# Mutating an antibody Fv against a Chitinophagaceae helix-turn-helix regulator

The target was a helix-turn-helix transcriptional regulator from Chitinophagaceae.

Target sequence: MVKSNSQRYYRDEQLLAFIGAKMKEIRLSKDISIGVLAKECKVDDSQISRMEHGKVNFSMSMLYRIAEVLKVAPRDLLPPL

Starting Fv, numbered sequentially along each chain: VH: QVQLVQSGAEVKKPGSSVKVSCKASGGTSSKYPTSWVRQAPGQGLEWMGWIDPEDGYTNYAQKFQGRVIITADESSNTAYMELNSLKSEDTAVYYCAKALYYYDDSSGSYFATGLHIWGQGTMVTVSS VL: DIVLTQTPLSLPVSLGDQASISCRSSQSLLNPLLMIEFHWYLQKPGQSPKLLIYKVSNRFSGVPDRFSGSGSGTDFTLKISRVEAEDLGVYFCSQDSLFPPATFGAGTKLELK

Co-folded model of the target and the binder:
Amino acid sequence: MVKSNSQRYYRDEQLLAFIGAKMKEIRLSKDISIGVLAKECKVDDSQISRMEHGKVNFSMSMLYRIAEVLKVAPRDLLPPL
Amino acid sequence: QVQLVQSGAEVKKPGSSVKVSCKASGGTSSKYPTSWVRQAPGQGLEWMGWIDPEDGYTNYAQKFQGRVIITADESSNTAYMELNSLKSEDTAVYYCAKALYYYDDSSGSYFATGLHIWGQGTMVTVSS
Amino acid sequence: DIVLTQTPLSLPVSLGDQASISCRSSQSLLNPLLMIEFHWYLQKPGQSPKLLIYKVSNRFSGVPDRFSGSGSGTDFTLKISRVEAEDLGVYFCSQDSLFPPATFGAGTKLELK
Repeated sequence: MVKSNSQRYYRDEQLLAFIGAKMKEIRLSKDISIGVLAKECKVDDSQISRMEHGKVNFSMSMLYRIAEVLKVAPRDLLPPL
Repeated sequence: QVQLVQSGAEVKKPGSSVKVSCKASGGTSSKYPTSWVRQAPGQGLEWMGWIDPEDGYTNYAQKFQGRVIITADESSNTAYMELNSLKSEDTAVYYCAKALYYYDDSSGSYFATGLHIWGQGTMVTVSS
Repeated sequence: DIVLTQTPLSLPVSLGDQASISCRSSQSLLNPLLMIEFHWYLQKPGQSPKLLIYKVSNRFSGVPDRFSGSGSGTDFTLKISRVEAEDLGVYFCSQDSLFPPATFGAGTKLELK
């Protein structure tokens, strides 16, 4: 790695925590397990867990895939603005 | 309908530890985070911490950091709060509580509530 | 930690009175995402707290419309338009906008004169 991507990418810890909490809230309201979401997103269970606790600065593509699996609009994972 | 049933009252000596259990029944809410809140006699409510039972992730109030251990056993739908190095000031009713989460696909509305499911409380008395 | 200061600590009323309880936060509860996680609970003697109002102004399921919540920033109010006997008890405000920890006010006892 010529440059650290983590040093160049903007990271908003409160936003990631919000999105992660929203993921868990929607997932649980629909009775979807971590394992099901992980399988459909092609990540392991621990990655879903990290996402839900705001530990992952994941891509917009992943956000849209999560919304698709949870059968919500991507904006439903975002704070109101 | 989800219910939270806590273990019975305990009398403890200073310097000892207590472990209170909180069993969820009546649905899938055992996966929802569990908060622990205490209330000293005649006093207000004090949040101690919470746990995500799916992965064991915890947050503790700084006041209790190092003295409180919150755990969960998802297979038995039970959360536990252990408070160590007890003092007389720890005499209180200890509650477990959960928020429930709703999402209404038809309206696009999201409902995140405060703590609306509470256990019955567990009295812990610390006396010499 | 956020301090929530409730006033009054005791509120004597007659049935049918309007009641108003204030809660002031030591700092703004408007988090950086422009959201306020502020709630009201009622605790009757020998019972666990019960959620009344969540997110400032939303009545929880089954809560009568005589209860209303309002406020923003640091100042929040719970109003009861016509107090009934079942409304007596201790009211707590709470926040989890600036979390952890969640914090609670000291309580306001609504009691008969």

All structures and binding outcomes here were predicted by computer rather than measured.

## Step 1: heavy-chain G108Y/light-chain L34I

The starting template had no reliable pose, so contacts for G108 in CDR-H3 and L34 in CDR-L1 were unknown. The predicted effect of G108Y/L34I on binding was negative. The variant could not be placed confidently either, leaving no structural explanation.

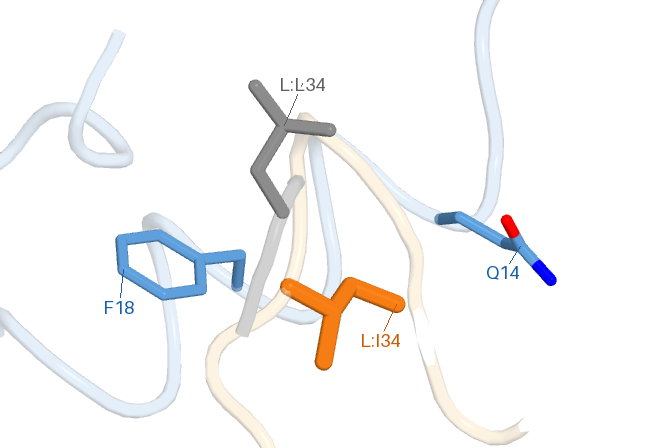
Light-chain L34I near target Q14 and F18, with the old binder laid onto the new pose (old side chain gray, new orange, target residues blue). Dashes in these pictures mark polar contacts in a single prediction; the text goes by what most predictions agree on, which may be fewer bonds.

## Step 2: heavy-chain Y32F/D55Q

Next came Y32F/D55Q, which removed a hydroxyl from CDR-H1 and a charge from CDR-H2, both without known partners. It hurt predicted binding. The pose stayed uncertain, and so did the cause.

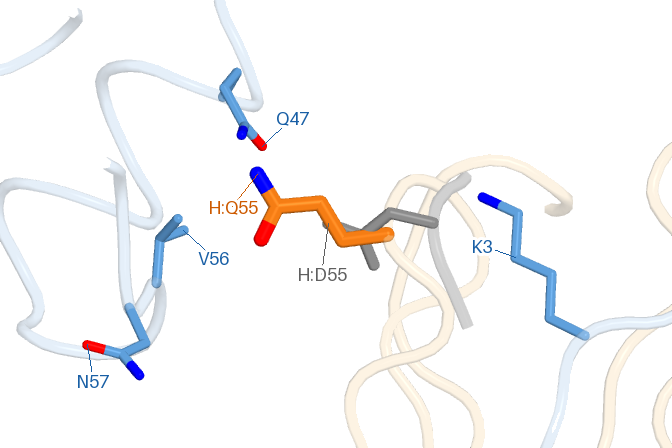
Heavy-chain D55Q near target K3, Q47, V56 and N57, with the old binder laid onto the new pose.

## Step 3: heavy-chain K31W/Y102S

This pair added an aromatic ring to CDR-H1 and took one from CDR-H3, again with the old contacts unknown. The variant was predicted to bind less tightly than the template. There was still no dependable pose to interpret.

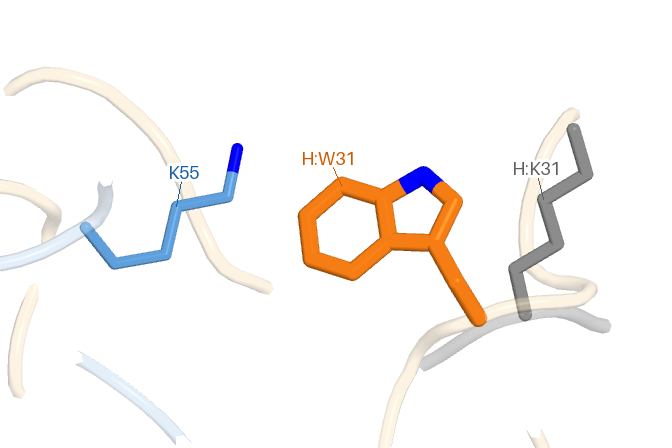
Heavy-chain K31W near target K55, with the old binder laid onto the new pose.

## Step 4: heavy-chain Y102Q/Y110S

Two CDR-H3 tyrosines with no assignable contacts became smaller polar residues. For this variant, binding was expected to be stronger, and it became the template.

A pose now emerged. Heavy-chain S110 hydrogen-bonded to target K22 and E25 and made a backbone hydrogen bond to K22, while Q102 only grazed target S29. Serine may have fitted against this helix where tyrosine was too bulky, though neither mutation was tested alone.

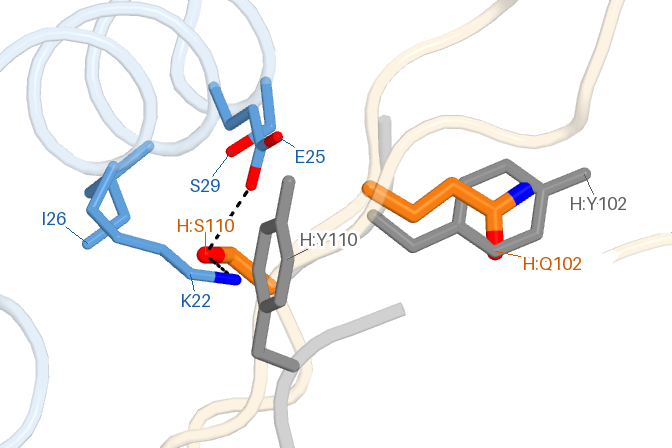
Heavy-chain Y102Q/Y110S with target K22, E25, I26 and S29.

## Step 5: heavy-chain K31I

K31 in CDR-H1 rested against target L28. The predicted effect of K31I was strongly negative, and the pose became unreliable. A leucine neighbour might suggest a hydrophobic replacement, but this position probably needed length and positive charge.

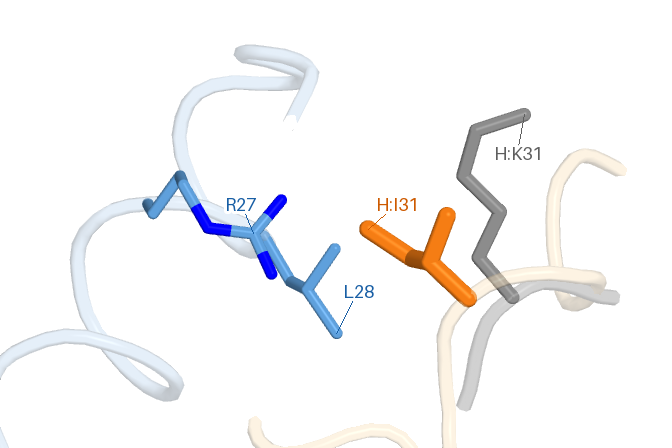
Heavy-chain K31I laid onto the earlier pose, near target R27 and L28.

## Step 6: heavy-chain G108I/light-chain L34D

G108 brushed target D76, and L34 had no consistent contact. As for G108I/L34D, it badly hurt predicted binding and left no trustworthy pose. Isoleucine may have crowded or stiffened CDR-H3, but the new light-chain charge could also have contributed.

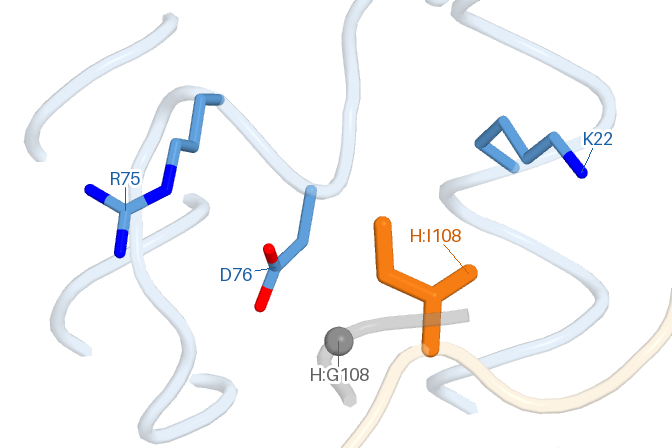
Heavy-chain G108I laid onto the earlier pose, near target K22, R75 and D76.

## Step 7: heavy-chain K31R

The lysine against target L28 became arginine, keeping its charge. The variant was predicted to bind more tightly than the template and replaced it.

R31 still touched target L28, reached S33 and formed a salt bridge with target D31. Its longer reach and broad guanidinium group probably suited this acidic spot in the loop beyond the helix.

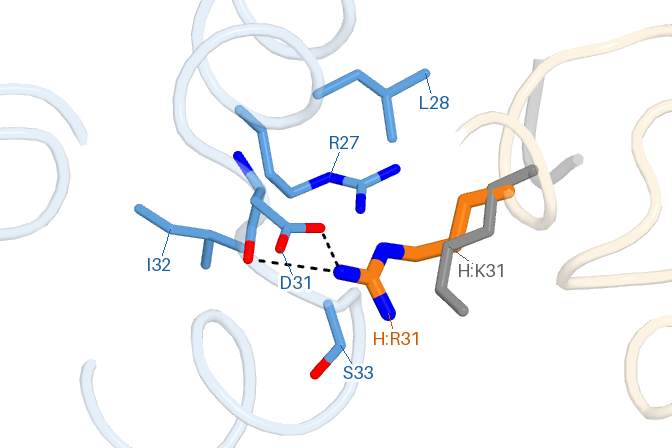
Heavy-chain K31R with target R27, L28, D31, I32 and S33.

## Step 8: heavy-chain P33M/Y57W

P33 in CDR-H1 lay against target K24, and Y57 in CDR-H2 against target H53. For P33M/Y57W, expected binding was weaker than the template's.

Both kept their partners, with M33 adding target H53 and W57 adding target R50 and K55. Heavy-chain E54 gained a salt bridge to target K24, but lost its bond to the target I34 backbone and approached target E52. That repulsion and lost bond may have outweighed the extra packing.

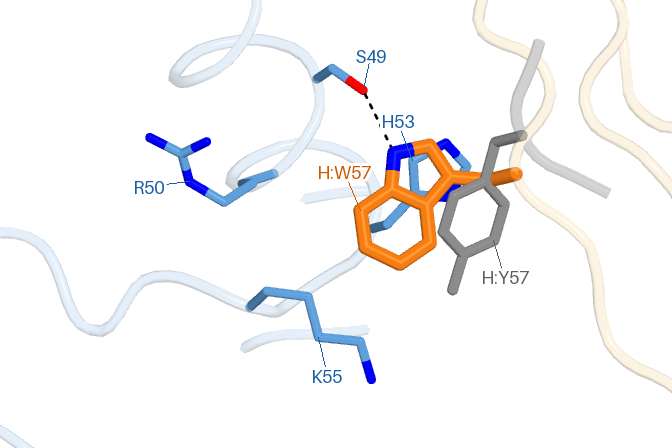
Heavy-chain Y57W with target S49, R50, H53 and K55.

## Step 9: light-chain P32I/L34D

In this template's CDR-L1, P32 touched target Q14 and L34 touched target L81. The predicted effect of P32I/L34D was neutral, so the template stayed.

I32 kept the Q14 contact, while D34 had no steady partner. The L81 contact therefore looked dispensable, and G108I became the likelier culprit in step 6.

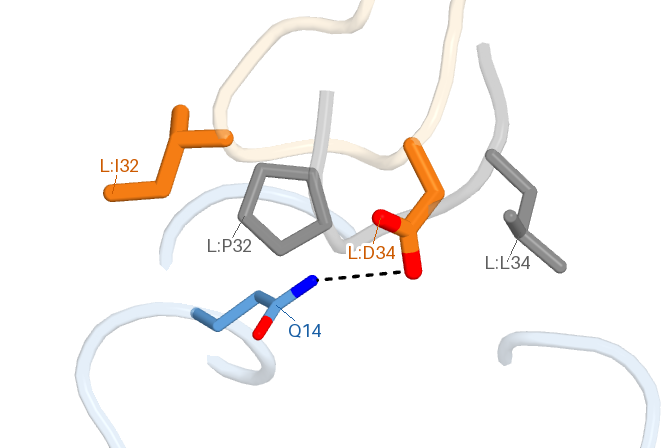
Light-chain P32I/L34D near target Q14, with the old binder laid onto the new pose.

## Step 10: heavy-chain D55E/S110G

D55 hydrogen-bonded to target S49 and H53, while S110 bonded to target K22 and E25 and touched I26. Lengthening the acid and removing the serine side chain severely hurt predicted binding. No reliable pose remained, and disruption of either polar site could have been responsible.

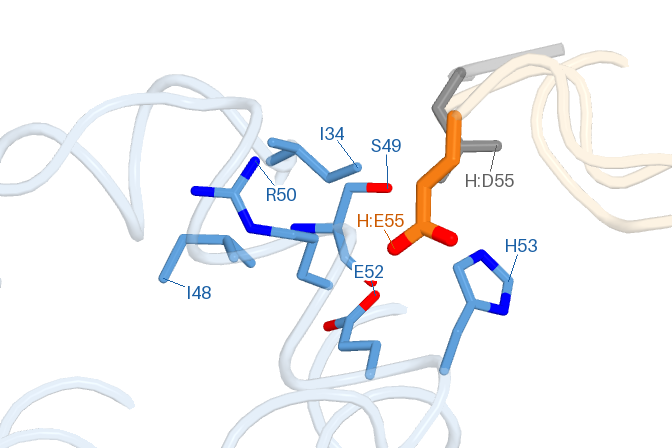
Heavy-chain D55E laid onto the earlier pose, near target I34, S49, E52 and H53.

## Step 11: heavy-chain Y32D/A112L

Y32 leaned on target L28, and A112 in CDR-H3 skimmed target E25. The Y32D/A112L variant was predicted to bind far less tightly and could not be placed confidently. Aspartate was probably a poor partner for leucine, and the added bulk at 112 may not have fitted.

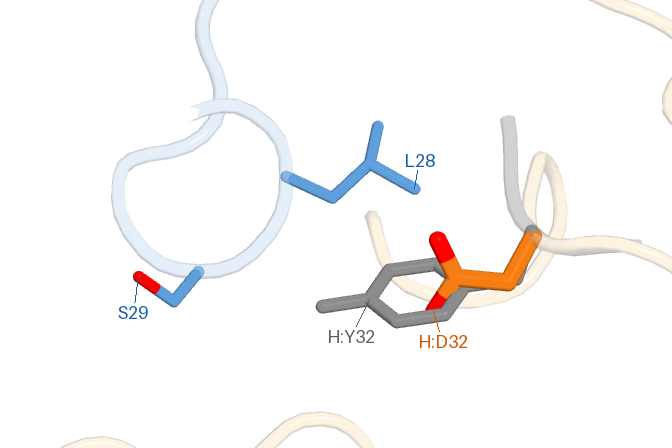
Heavy-chain Y32D laid onto the earlier pose, near target L28 and S29.

## Step 12: heavy-chain Q102G/light-chain M35L

Q102 hardly reached target S29, while M35 in CDR-L1 sat against target F18. For Q102G/M35L, binding was expected to be stronger, and both mutations entered the template.

Their own contacts were unchanged. Heavy-chain Y101 gained target S29, heavy-chain R31 traded target L28 for I32, and light-chain E37 came near the like-charged target E25. Glycine may have let CDR-H3 settle, or leucine may have fitted F18 better, but the contacts did not decide the matter.

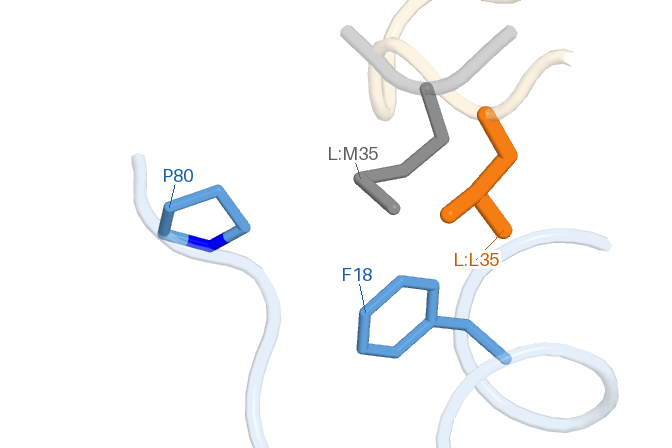
Light-chain M35L with target F18 and P80.

## Step 13: heavy-chain Y101F/S110Y

Y101 in CDR-H3 covered target E25, L28 and S29, while S110 bonded to target K22 and E25. The predicted effect of Y101F/S110Y was strongly negative.

F101 preserved its packing. Y110 kept the backbone bond to K22 but lost serine's other hydrogen bonds, reaching target S29, K30 and V72 and bonding to K30. Meanwhile, heavy-chain Y103 lost target I26, K30 and V72. The new ring apparently displaced an existing one, although the missing hydroxyl at 101 could also have mattered.

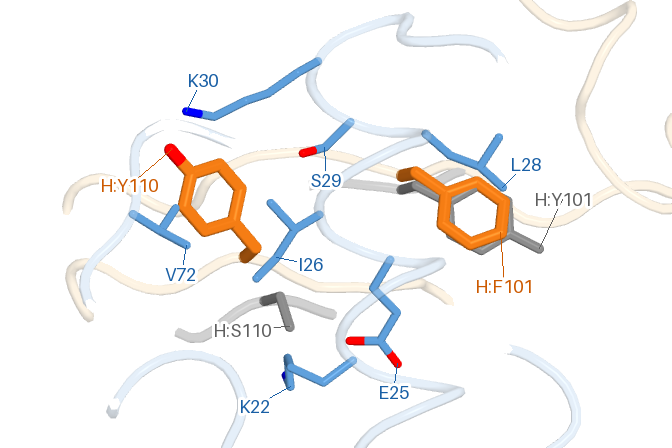
Heavy-chain Y101F/S110Y with target K22, E25, I26, L28, S29, K30 and V72.

## Step 14: heavy-chain D55N/S110A

D55 bonded to target S49 and H53, and S110 to target K22 and E25. Then came D55N/S110A, removing a charge and a hydroxyl. It greatly hurt predicted binding.

N55 bonded only to S49. A110 kept the backbone bond and its contact with target I26, but lost the side-chain bonds to K22 and E25. With shape largely preserved, the missing hydrogen bonds at one or both sites were the likely cause.

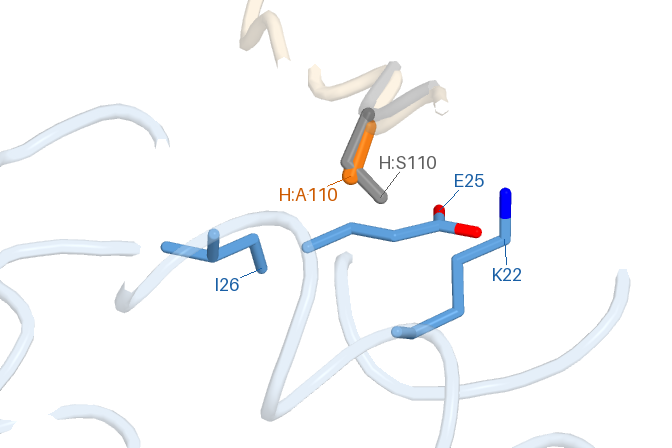
Heavy-chain S110A with target K22, E25 and I26.

## Step 15: heavy-chain Y101H

The tyrosine lying across target E25, L28 and S29 became histidine. This variant was predicted to bind much less tightly than the template.

H101 hydrogen-bonded to E25 but lost the packing. Other contacts shifted too, including loss of the bond between heavy-chain E54 and the target I34 backbone. A smaller, more polar ring apparently could not cover this helix face.

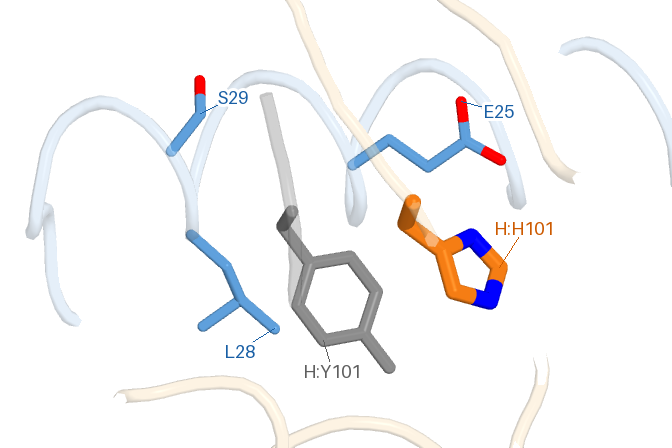
Heavy-chain Y101H with target E25, L28 and S29.

## Step 16: heavy-chain D52S/Y101R

D52 in CDR-H2 formed a salt bridge with target K24, and Y101 spanned target E25, L28 and S29. For D52S/Y101R, expected binding was far weaker, with no dependable pose. Any attraction between arginine and E25 presumably failed to make up for removing both the acid and the ring.

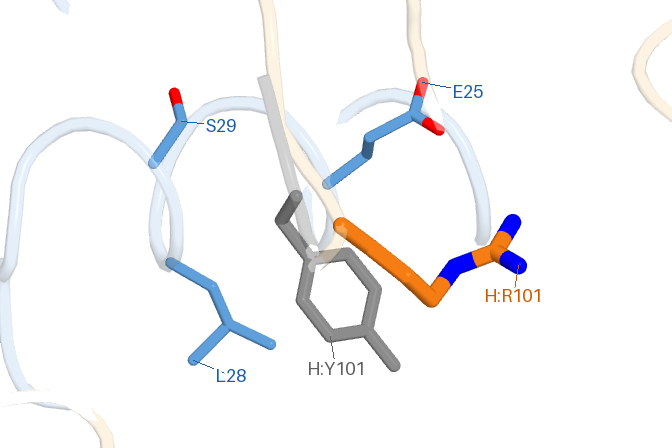
Heavy-chain Y101R with target E25, L28 and S29.

## Step 17: heavy-chain D55Y

This step changed only D55, the partner of target S49 and H53. The predicted effect of D55Y was strongly negative, and the pose became uncertain. Together with the paired D55E and D55N results, this suggested a site suited to a short acid.

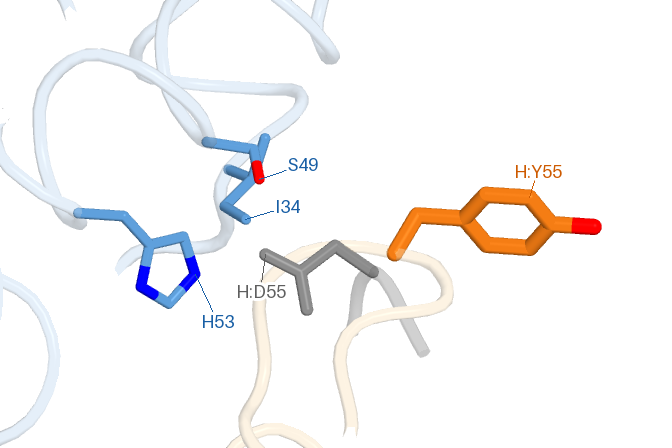
Heavy-chain D55Y laid onto the earlier pose, near target I34, S49 and H53.

## Step 18: heavy-chain Y57N

Y57 rested on target H53. As for Y57N, it left predicted binding about the same and was not kept. N57 hydrogen-bonded to H53, while heavy-chain D55 lost its own bond to that residue, so the gains and losses may have cancelled.

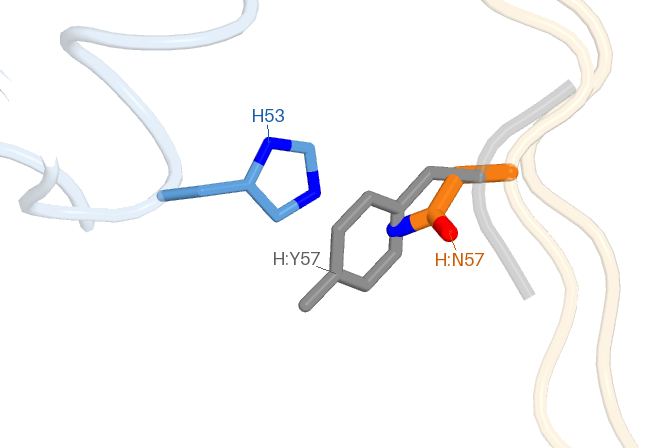
Heavy-chain Y57N with target H53.

## The resulting design

The best design came from step 12 and carried heavy-chain K31R/Y102G/Y110S and light-chain M35L. It was predicted to bind far better than the start, with moderate confidence in the modelled interface.

Final sequence: VH: QVQLVQSGAEVKKPGSSVKVSCKASGGTSSRYPTSWVRQAPGQGLEWMGWIDPEDGYTNYAQKFQGRVIITADESSNTAYMELNSLKSEDTAVYYCAKALYGYDDSSGSSFATGLHIWGQGTMVTVSS VL: DIVLTQTPLSLPVSLGDQASISCRSSQSLLNPLLLIEFHWYLQKPGQSPKLLIYKVSNRFSGVPDRFSGSGSGTDFTLKISRVEAEDLGVYFCSQDSLFPPATFGAGTKLELK

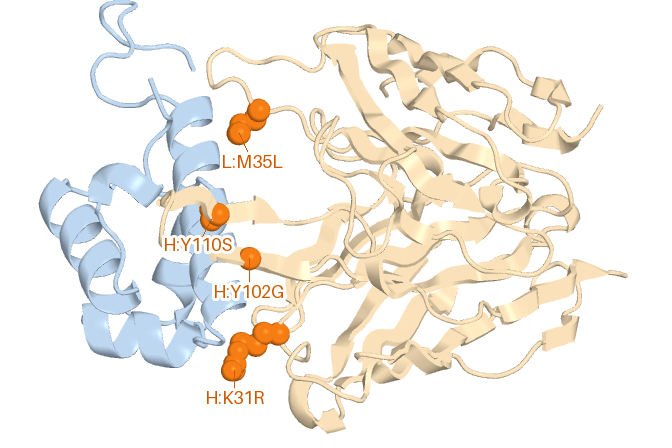
The final complex, with the target pale blue, the binder pale orange and side chains that differ from the start as orange spheres.

## What this target wanted

Along the target helix bearing K22 to S29, the predictions favored a large aromatic at heavy-chain 101 and a small hydrogen-bonding serine at 110, leaving heavy-chain Y103 room against target I26, K30 and V72. They also favored arginine at heavy-chain 31 for target D31, and aspartate at heavy-chain 55 for target S49 and H53.

Further modelled support, never tested singly, came from heavy-chain D52 and E54 pairing with target K24 and R27, heavy-chain Y32 on target L28, and light-chain L33 and L35 on target F18. Heavy-chain 57 and light-chain 32 and 34 tolerated some change.

The predictions argued against isoleucine at heavy-chain 31, histidine at 101, bulk at 55 and probably at 108 and 110, and extra packing gained at the expense of established hydrogen bonds.